Fitting a nanobody to RsbS

How does a protein grip a surface where oily side chains lie beside charges and exposed backbone? Covering the oily parts releases water, but any polar group covered along with them needs a new partner. That is the problem on RsbS, a negative regulator of sigma-B from Labilithrix luteola, where the site combines a partly acidic helix with a neighboring loop. All structures and binding effects described here are computed, and none has been measured.

The target sequence is: MDKNAVRKIGQMLLVVVPPDLTDSDIIELRREAVKSARKYASTWVLLDFSEVQICDSYFGRFIHSMSQMAQLVGAEAIVCGLSDAVVETLVDMGLWLEGVRVTLDVDSALALTTKAKK

The starting nanobody, numbered sequentially along its chain, is: EVQLVESGGGLVQAGGSLRLSCAASGFTFTILASTWYRQAPGKEREWVAAIFQSGKTRYADSVKGRFTISRDNSKNTVYLQMNSLKPEDTAVYYCNVLAIDEDPYVRNYWGQGTQVTVSS

Structure prediction before any mutation:
Amino acid sequence: MDKNAVRKIGQMLLVVVPPDLTDSDIIELRREAVKSARKYASTWVLLDFSEVQICDSYFGRFIHSMSQMAQLVGAEAIVCGLSDAVVETLVDMGLWLEGVRVTLDVDSALALTTKAKK
Amino acid sequence: EVQLVESGGGLVQAGGSLRLSCAASGFTFTILASTWYRQAPGKEREWVAAIFQSGKTRYADSVKGRFTISRDNSKNTVYLQMNSLKPEDTAVYYCNVLAIDEDPYVRNYWGQGTQVTVSS
């Protein structure tokens, strides 16, 4: 797993999702995200999917796993950067991101986090 | 308030054509995908066709080459052109929109459906 996949931006933890997500990647990325979110007292976890062009069943499990992790550390998960290819797969698989916070890009996610009261 | 209203259904003979419309009102959100589903009596609802944010389209194998999905963003309307209709296309057709609302949460919006009946 790339060391730069998890970075702090203010109160937000940025998690850059790798193009080819595997079961081991999910475990390692979640572990690093938990460690970093606790270290920085992050209140938001942003999952950046802008590099993901191929999506399979691991994709839905990853979003669910990271959302559960965020809740455990008192943070909220946000998804951004979903390509048409990823949305197409989610529709085909019936994985309706119902109730998941989504923004078009990182800047929109940052705007959302600055509206939250201190 | 978001509303989806389907129209264009009816009775048609096999080999005929129909054009369904799904008009959306109250949409101020980013649309990720617009999809047509259908449900025949006693059967599970099945995915038919989708158009995505970029304009890319997808079709179920059973309708590929016969159905065309399109949209007019100026009217917030999605269309399903159904050609070479078969009795097995008989179903209630539902419009679905997957969108990001203003909070921003992912939401599904459904129409009430329009009946398509294809007689032999």

The nanobody's CDR2 loop faces the target helix bearing Asp84, Val87, Glu88 and Asp92, while its CDR3 loop runs along target residues 96 to 102. Mutations always refer to the binder, and each mutant is compared with the parent sequence, the best design up to that point.

What does p.Asn108Ile do in CDR3? The mutant ranks about the same, so it is set aside. Asn108 rests against target Trp96 and hydrogen-bonds to target Glu98. Isoleucine touches both without those bonds, suggesting that they add little or that nonpolar contact makes up for them.

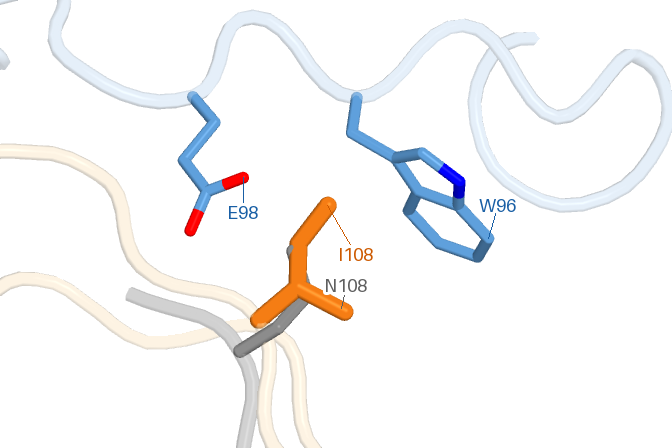
The p.Asn108Ile mutation beside target Trp96 and Glu98, with the old side chain in gray, the new one in orange and target residues in blue. In every panel, a dashed line is a polar contact in that particular model; some don't hold up in repeat predictions, and the text doesn't count them.

How does p.Phe52Leu + p.Leu98Arg + p.Asp103Thr fare? Predicted affinity decreases. In the parent sequence, Phe52 covers target Asp84, Val87 and Glu88, Leu98 grazes target Val87 and Val91, and Asp103 has a backbone hydrogen bond with target Arg101. Losing the broad aromatic ring could matter, but the mutant cannot be placed reliably, and no single mutation can be blamed.

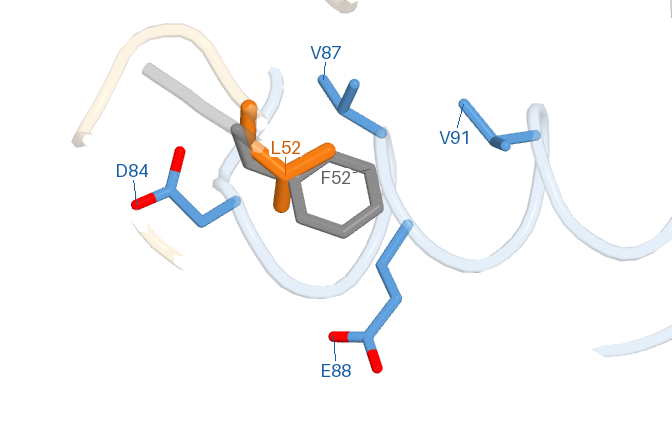
The p.Phe52Leu mutation with target Asp84, Val87, Glu88 and Val91.

And p.Gln53Asn + p.Arg58Pro + p.Pro104Arg? This one ranks worse, with an uncertain binding geometry. Gln53 only brushes target Asp84, but Arg58 forms a salt bridge with target Asp92, which proline cannot do. Pro104 meets target Leu112 and shares a backbone hydrogen bond with target Val102. An arginine there might be repelled by the target's nearby Arg101.

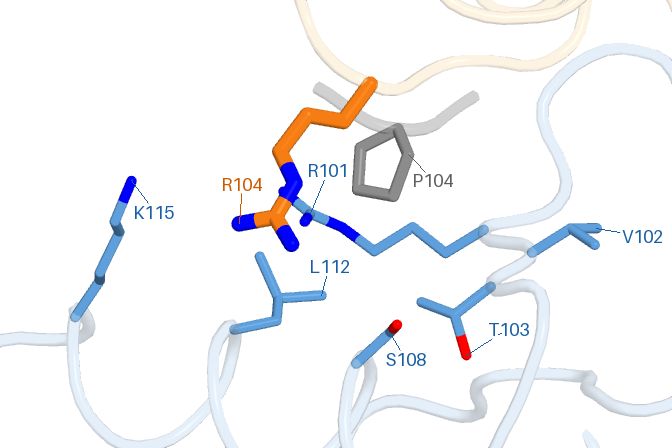
The p.Pro104Arg mutation laid onto the parent's pose, near target Arg101, Val102, Thr103 and Leu112.

What happens when p.Val106Gly removes a CDR3 side chain? Predicted affinity hardly moves, and valine stays. Val106 lies against target Leu97 and Val102 and bonds to the backbone of target Gly99 and Val100. Glycine keeps only faint contact with Val100 and Val102, so the contacts do not explain why it costs so little.

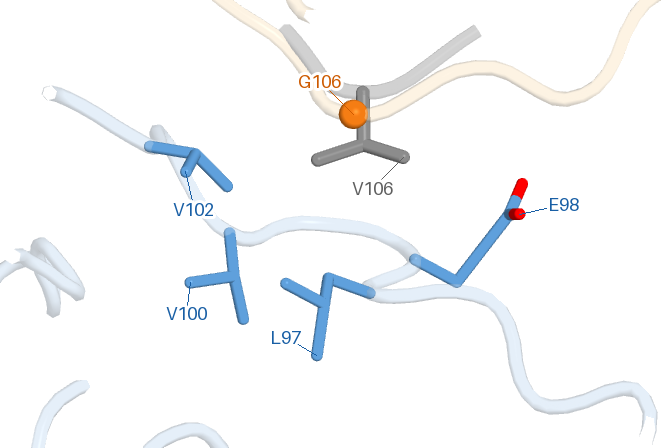
The p.Val106Gly mutation with target Leu97, Glu98, Val100 and Val102.

Now consider p.Asn96Gln + p.Ile100Leu + p.Tyr105Trp, all in CDR3: what follows? The mutant ranks worse. Binder Asn96 skims target Trp96, Ile100 meets target Val102, and Tyr105 lies along target Gly99, Val100 and Arg101. Each replacement keeps the general chemistry but changes length or shape, which may spoil the fit. With no dependable model of the complex, that remains a guess.

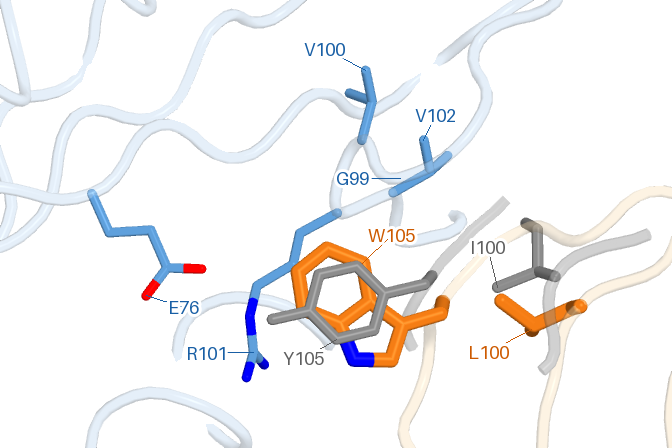
The p.Tyr105Trp and p.Ile100Leu mutations laid onto the parent's pose, near target Gly99, Val100, Arg101 and Val102.

What of p.Thr35Ile + p.Arg58Ile + p.Val106Asp, one in each CDR? Predicted affinity decreases sharply, and no trustworthy pose emerges. Thr35 has only marginal contact with target Val91. The other mutations remove the charge that pairs with target Asp92 and put a carboxylate where valine meets target Leu97 and Val102. Burying an unpaired charge is usually costly, though its share here is unknown.

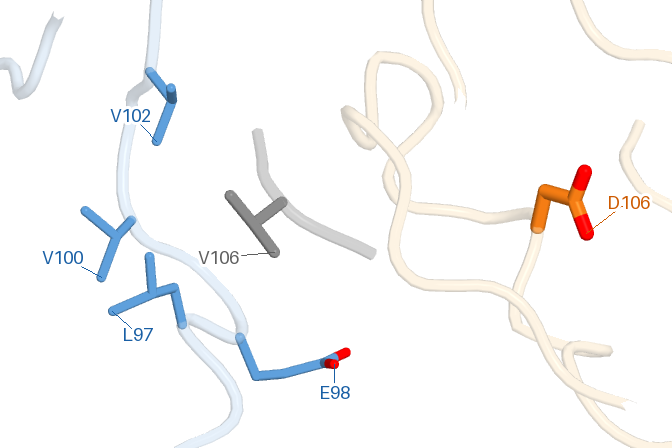
The p.Val106Asp mutation laid onto the parent's pose, near target Leu97, Glu98, Val100 and Val102.

What does p.Arg58His do on its own in CDR2? It ranks worse. Histidine is shorter than arginine and mostly neutral, so it probably cannot maintain the salt bridge to target Asp92. Its actual contacts are unresolved, but this time the loss belongs to one position.

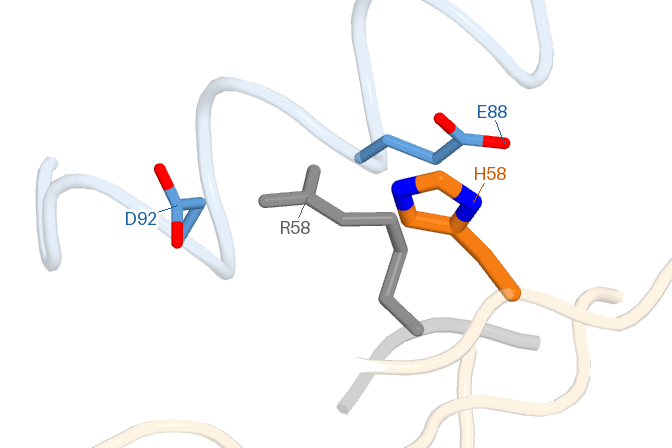
The p.Arg58His mutation with target Glu88 and Asp92.

How does the complex respond to p.Val106Ile? The ranking is essentially level, and the parent sequence stands. Isoleucine still touches target Leu97 and Val102, although the backbone bonds to target Gly99 and Val100 no longer appear. Together with the glycine result, this suggests some freedom of size at binder position 106.

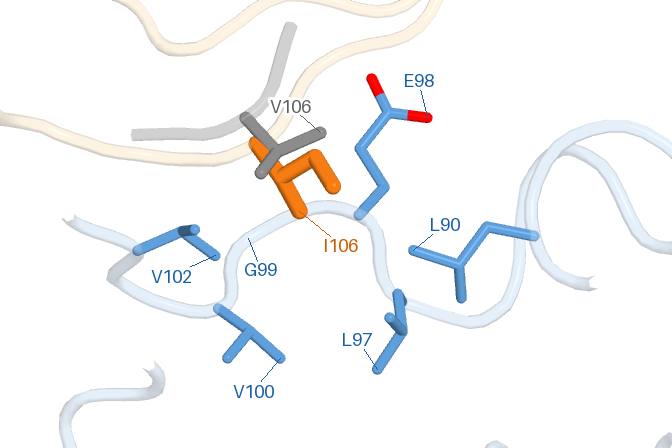
The p.Val106Ile mutation among target Leu90, Leu97, Val100 and Val102.

Where does p.Ala33Ile + p.Gln53Lys + p.Ser54Lys take the design? It ranks worse, and its placement is unclear. Ala33 in CDR1 sits lightly against target Val87 and Val91, while Gln53 and Ser54 face target Asp84, the serine through a hydrogen bond. Lysines might seem natural partners for that acid, but a favorable charge need not make up for crowding or a lost bond.

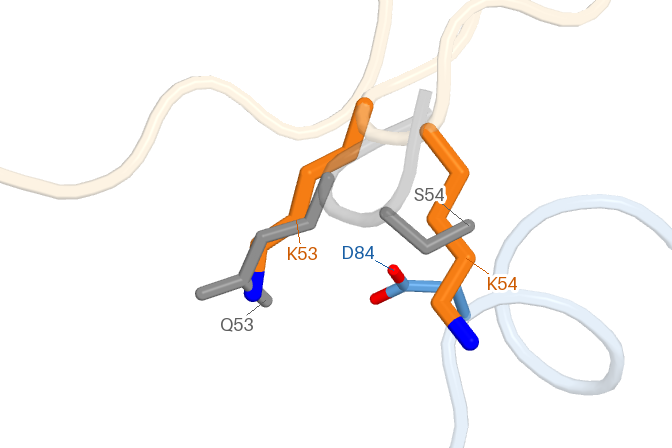
The p.Ser54Lys and p.Gln53Lys mutations beside target Asp84.

What about p.Arg58Val? Predicted affinity decreases, again without a reliable pose. Valine has neither the reach nor the charge to pair with target Asp92. Like the histidine result, this points to a need for a long, positive side chain at binder position 58.

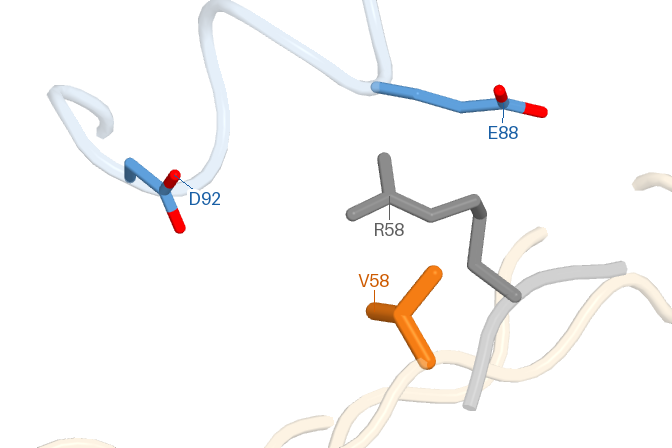
The p.Arg58Val mutation with target Glu88 and Asp92.

Does the hydroxyl added by p.Phe52Tyr in CDR2 matter? The mutant ranks better and becomes the parent sequence. Tyrosine covers target Asp84, Val87 and Glu88 just as phenylalanine does. A polar tip plausibly suits these acidic surroundings, but no new hydrogen bond appears at this stage to explain the gain.

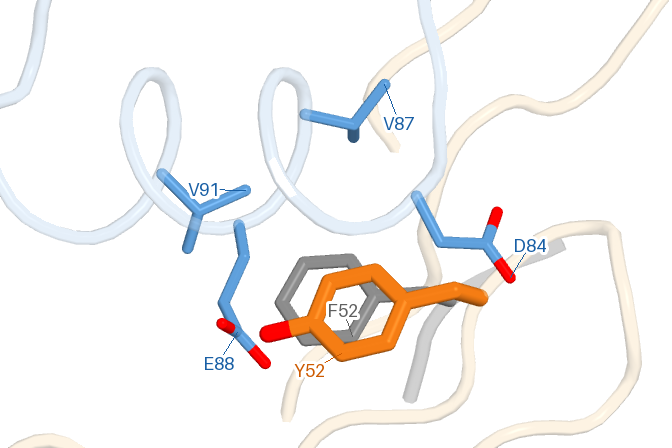
The p.Phe52Tyr mutation with target Asp84, Val87, Glu88 and Val91.

What comes of p.Gln53Arg + p.Leu98Ile + p.Pro104Tyr? Predicted affinity increases, and all three mutations are carried forward. Where Gln53 only grazes target Asp84 and Leu104, Arg53 gains a backbone hydrogen bond with the former and firmer contact with the latter. Ile98 touches target Trp96, as Leu98 does in the parent sequence. Tyr104 keeps proline's contacts with target Arg101 and Leu112 and the backbone bond to Val102, and also reaches Thr103. Broader coverage may be the reason, but the credit cannot be divided.

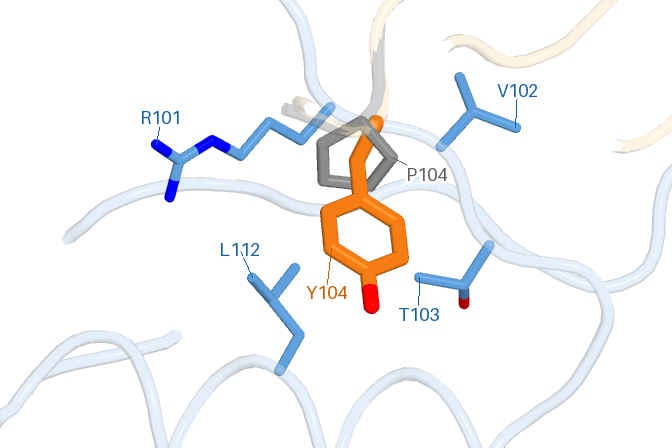
The p.Pro104Tyr mutation with target Arg101, Val102, Thr103 and Leu112.

How does p.Leu32Met + p.Arg58Tyr + p.Tyr105Met compare? It ranks far worse. Met32 in CDR1 preserves the contact with target Val87. Arg58, which in this parent sequence forms its salt bridge with target Glu88, gives way to a tyrosine offering only a hydrogen bond. Met105 still meets target Gly99 and Arg101 but loses Val100. The missing charge and ring may both hurt, and a new contact between binder Val106 and target Leu97 does not offset the loss.

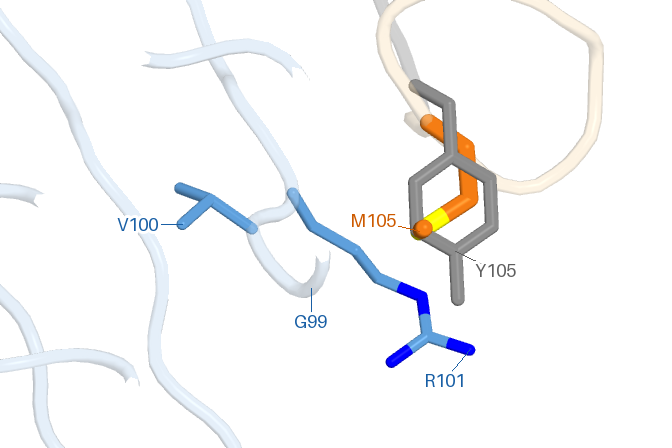
The p.Tyr105Met mutation along target Gly99, Val100 and Arg101.

What happens when p.Ile98Lys brings a charge into CDR3? The mutant ranks better and takes over as the parent sequence. Isoleucine touches target Trp96, whereas lysine spans both Trp96 and Val91. It forms no salt bridge, so its long hydrocarbon stem may be what counts. Other contacts shift too: binder Ala33 and Tyr52 settle against target Val91, and Tyr52 hydrogen-bonds to target Asp92. In exchange, Tyr52 leaves target Asp84 and binder Ser54 loses its bonds to that acid.

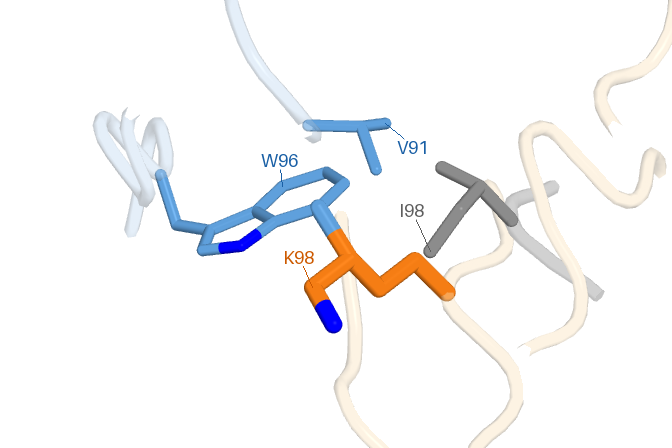
The p.Ile98Lys mutation beside target Val91 and Trp96.

And if p.Lys98Leu restores the starting residue? Predicted affinity decreases, so lysine stays. Leucine only brushes target Val87 and Val91, and the rearrangement reverses: binder Tyr52 and Ser54 return to target Asp84, while the Ala33 and Tyr52 contacts with Val91 and the Tyr52 bond to Asp92 disappear. This supports the inference that lysine seats the binder more favorably than either branched residue.

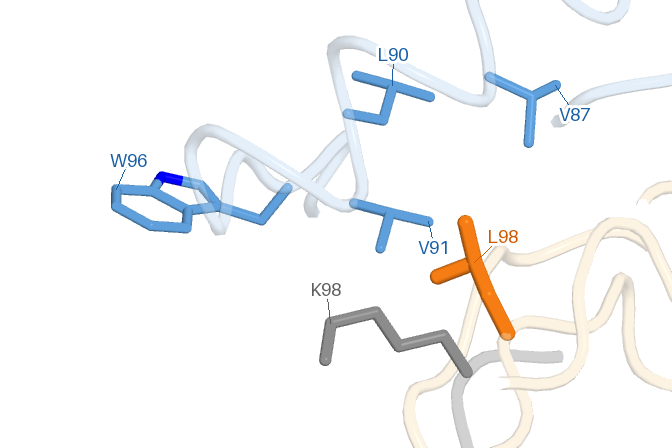
The p.Lys98Leu mutation with target Val87, Leu90, Val91 and Trp96.

What effect has p.Phe29Leu in CDR1? The ranking is about unchanged, and the mutation is not kept. Neither side chain makes steady contact with the target. Binder Ile100 loses its contact with target Val102, apparently at little cost.

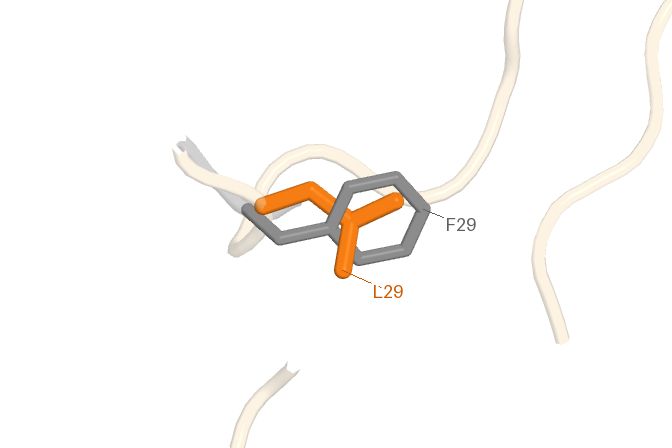
The p.Phe29Leu mutation, with no target residue close enough to be drawn.

What results from p.Arg58Lys + p.Ile100Val + p.Tyr105Ser? The mutant ranks worse. Lys58 preserves the salt bridge that arginine now makes with target Asp92. Val100 keeps target Val102 but loses target Leu104, as does binder Arg53. Ser105 scarcely reaches the target loop, where tyrosine covers Gly99 through Arg101 and hydrogen-bonds to Arg101. Binder Tyr104 and Val106 pick up target Val102 and Leu97, respectively, but the smaller side chains probably give up more, although none is tested alone.

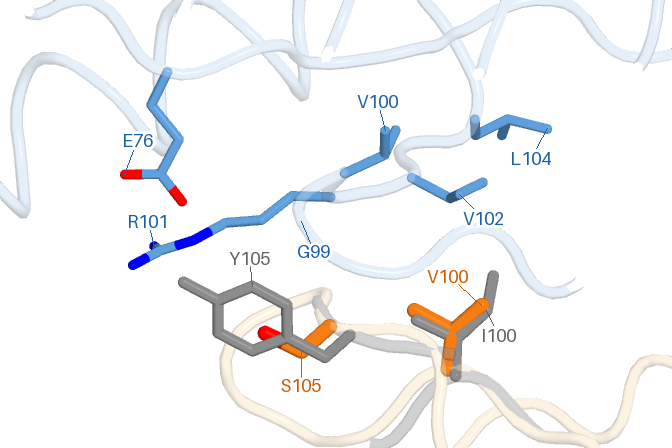
The p.Tyr105Ser and p.Ile100Val mutations near target Gly99, Val100, Arg101, Val102 and Leu104.

The best design overall is p.Phe52Tyr + p.Gln53Arg + p.Leu98Lys + p.Pro104Tyr. It ranks far better than the start, and its predicted interface carries moderate confidence.

Its sequence is: EVQLVESGGGLVQAGGSLRLSCAASGFTFTILASTWYRQAPGKEREWVAAIYRSGKTRYADSVKGRFTISRDNSKNTVYLQMNSLKPEDTAVYYCNVKAIDEDYYVRNYWGQGTQVTVSS

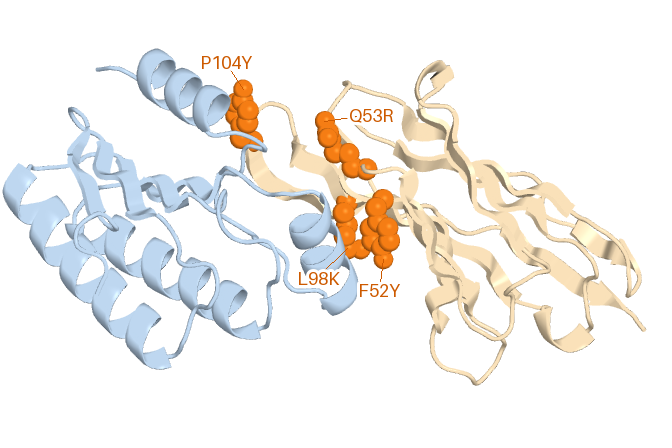
The whole final complex, with the target in pale blue, the binder in pale orange and side chains that differ from the start as orange spheres.

So what does this target want? Along its acidic helix, the predictions favor binder Tyr52, which combines a ring with a hydrogen-bonding tip, and Arg58, whose long, positive side chain reaches target Asp92 or Glu88. Binder Ser54 and Lys56 add polar partners for Glu88. At binder position 98, they favor lysine over leucine or isoleucine, lying across target Val91 and Trp96.

Along the target's loop, the favored design pairs backbone with backbone at target Val102 and spreads binder Tyr104 and Tyr105 around target Arg101, while binder Arg53 and Ile100 cover target Leu104. Support for these residues comes only from combined mutations. Binder positions 29, 106 and 108 tolerate the uncharged replacements tried singly. The predictions argue most clearly against a short, uncharged residue at binder position 58 and, more tentatively, against shrinking 100 and 105 or placing an acid at 106.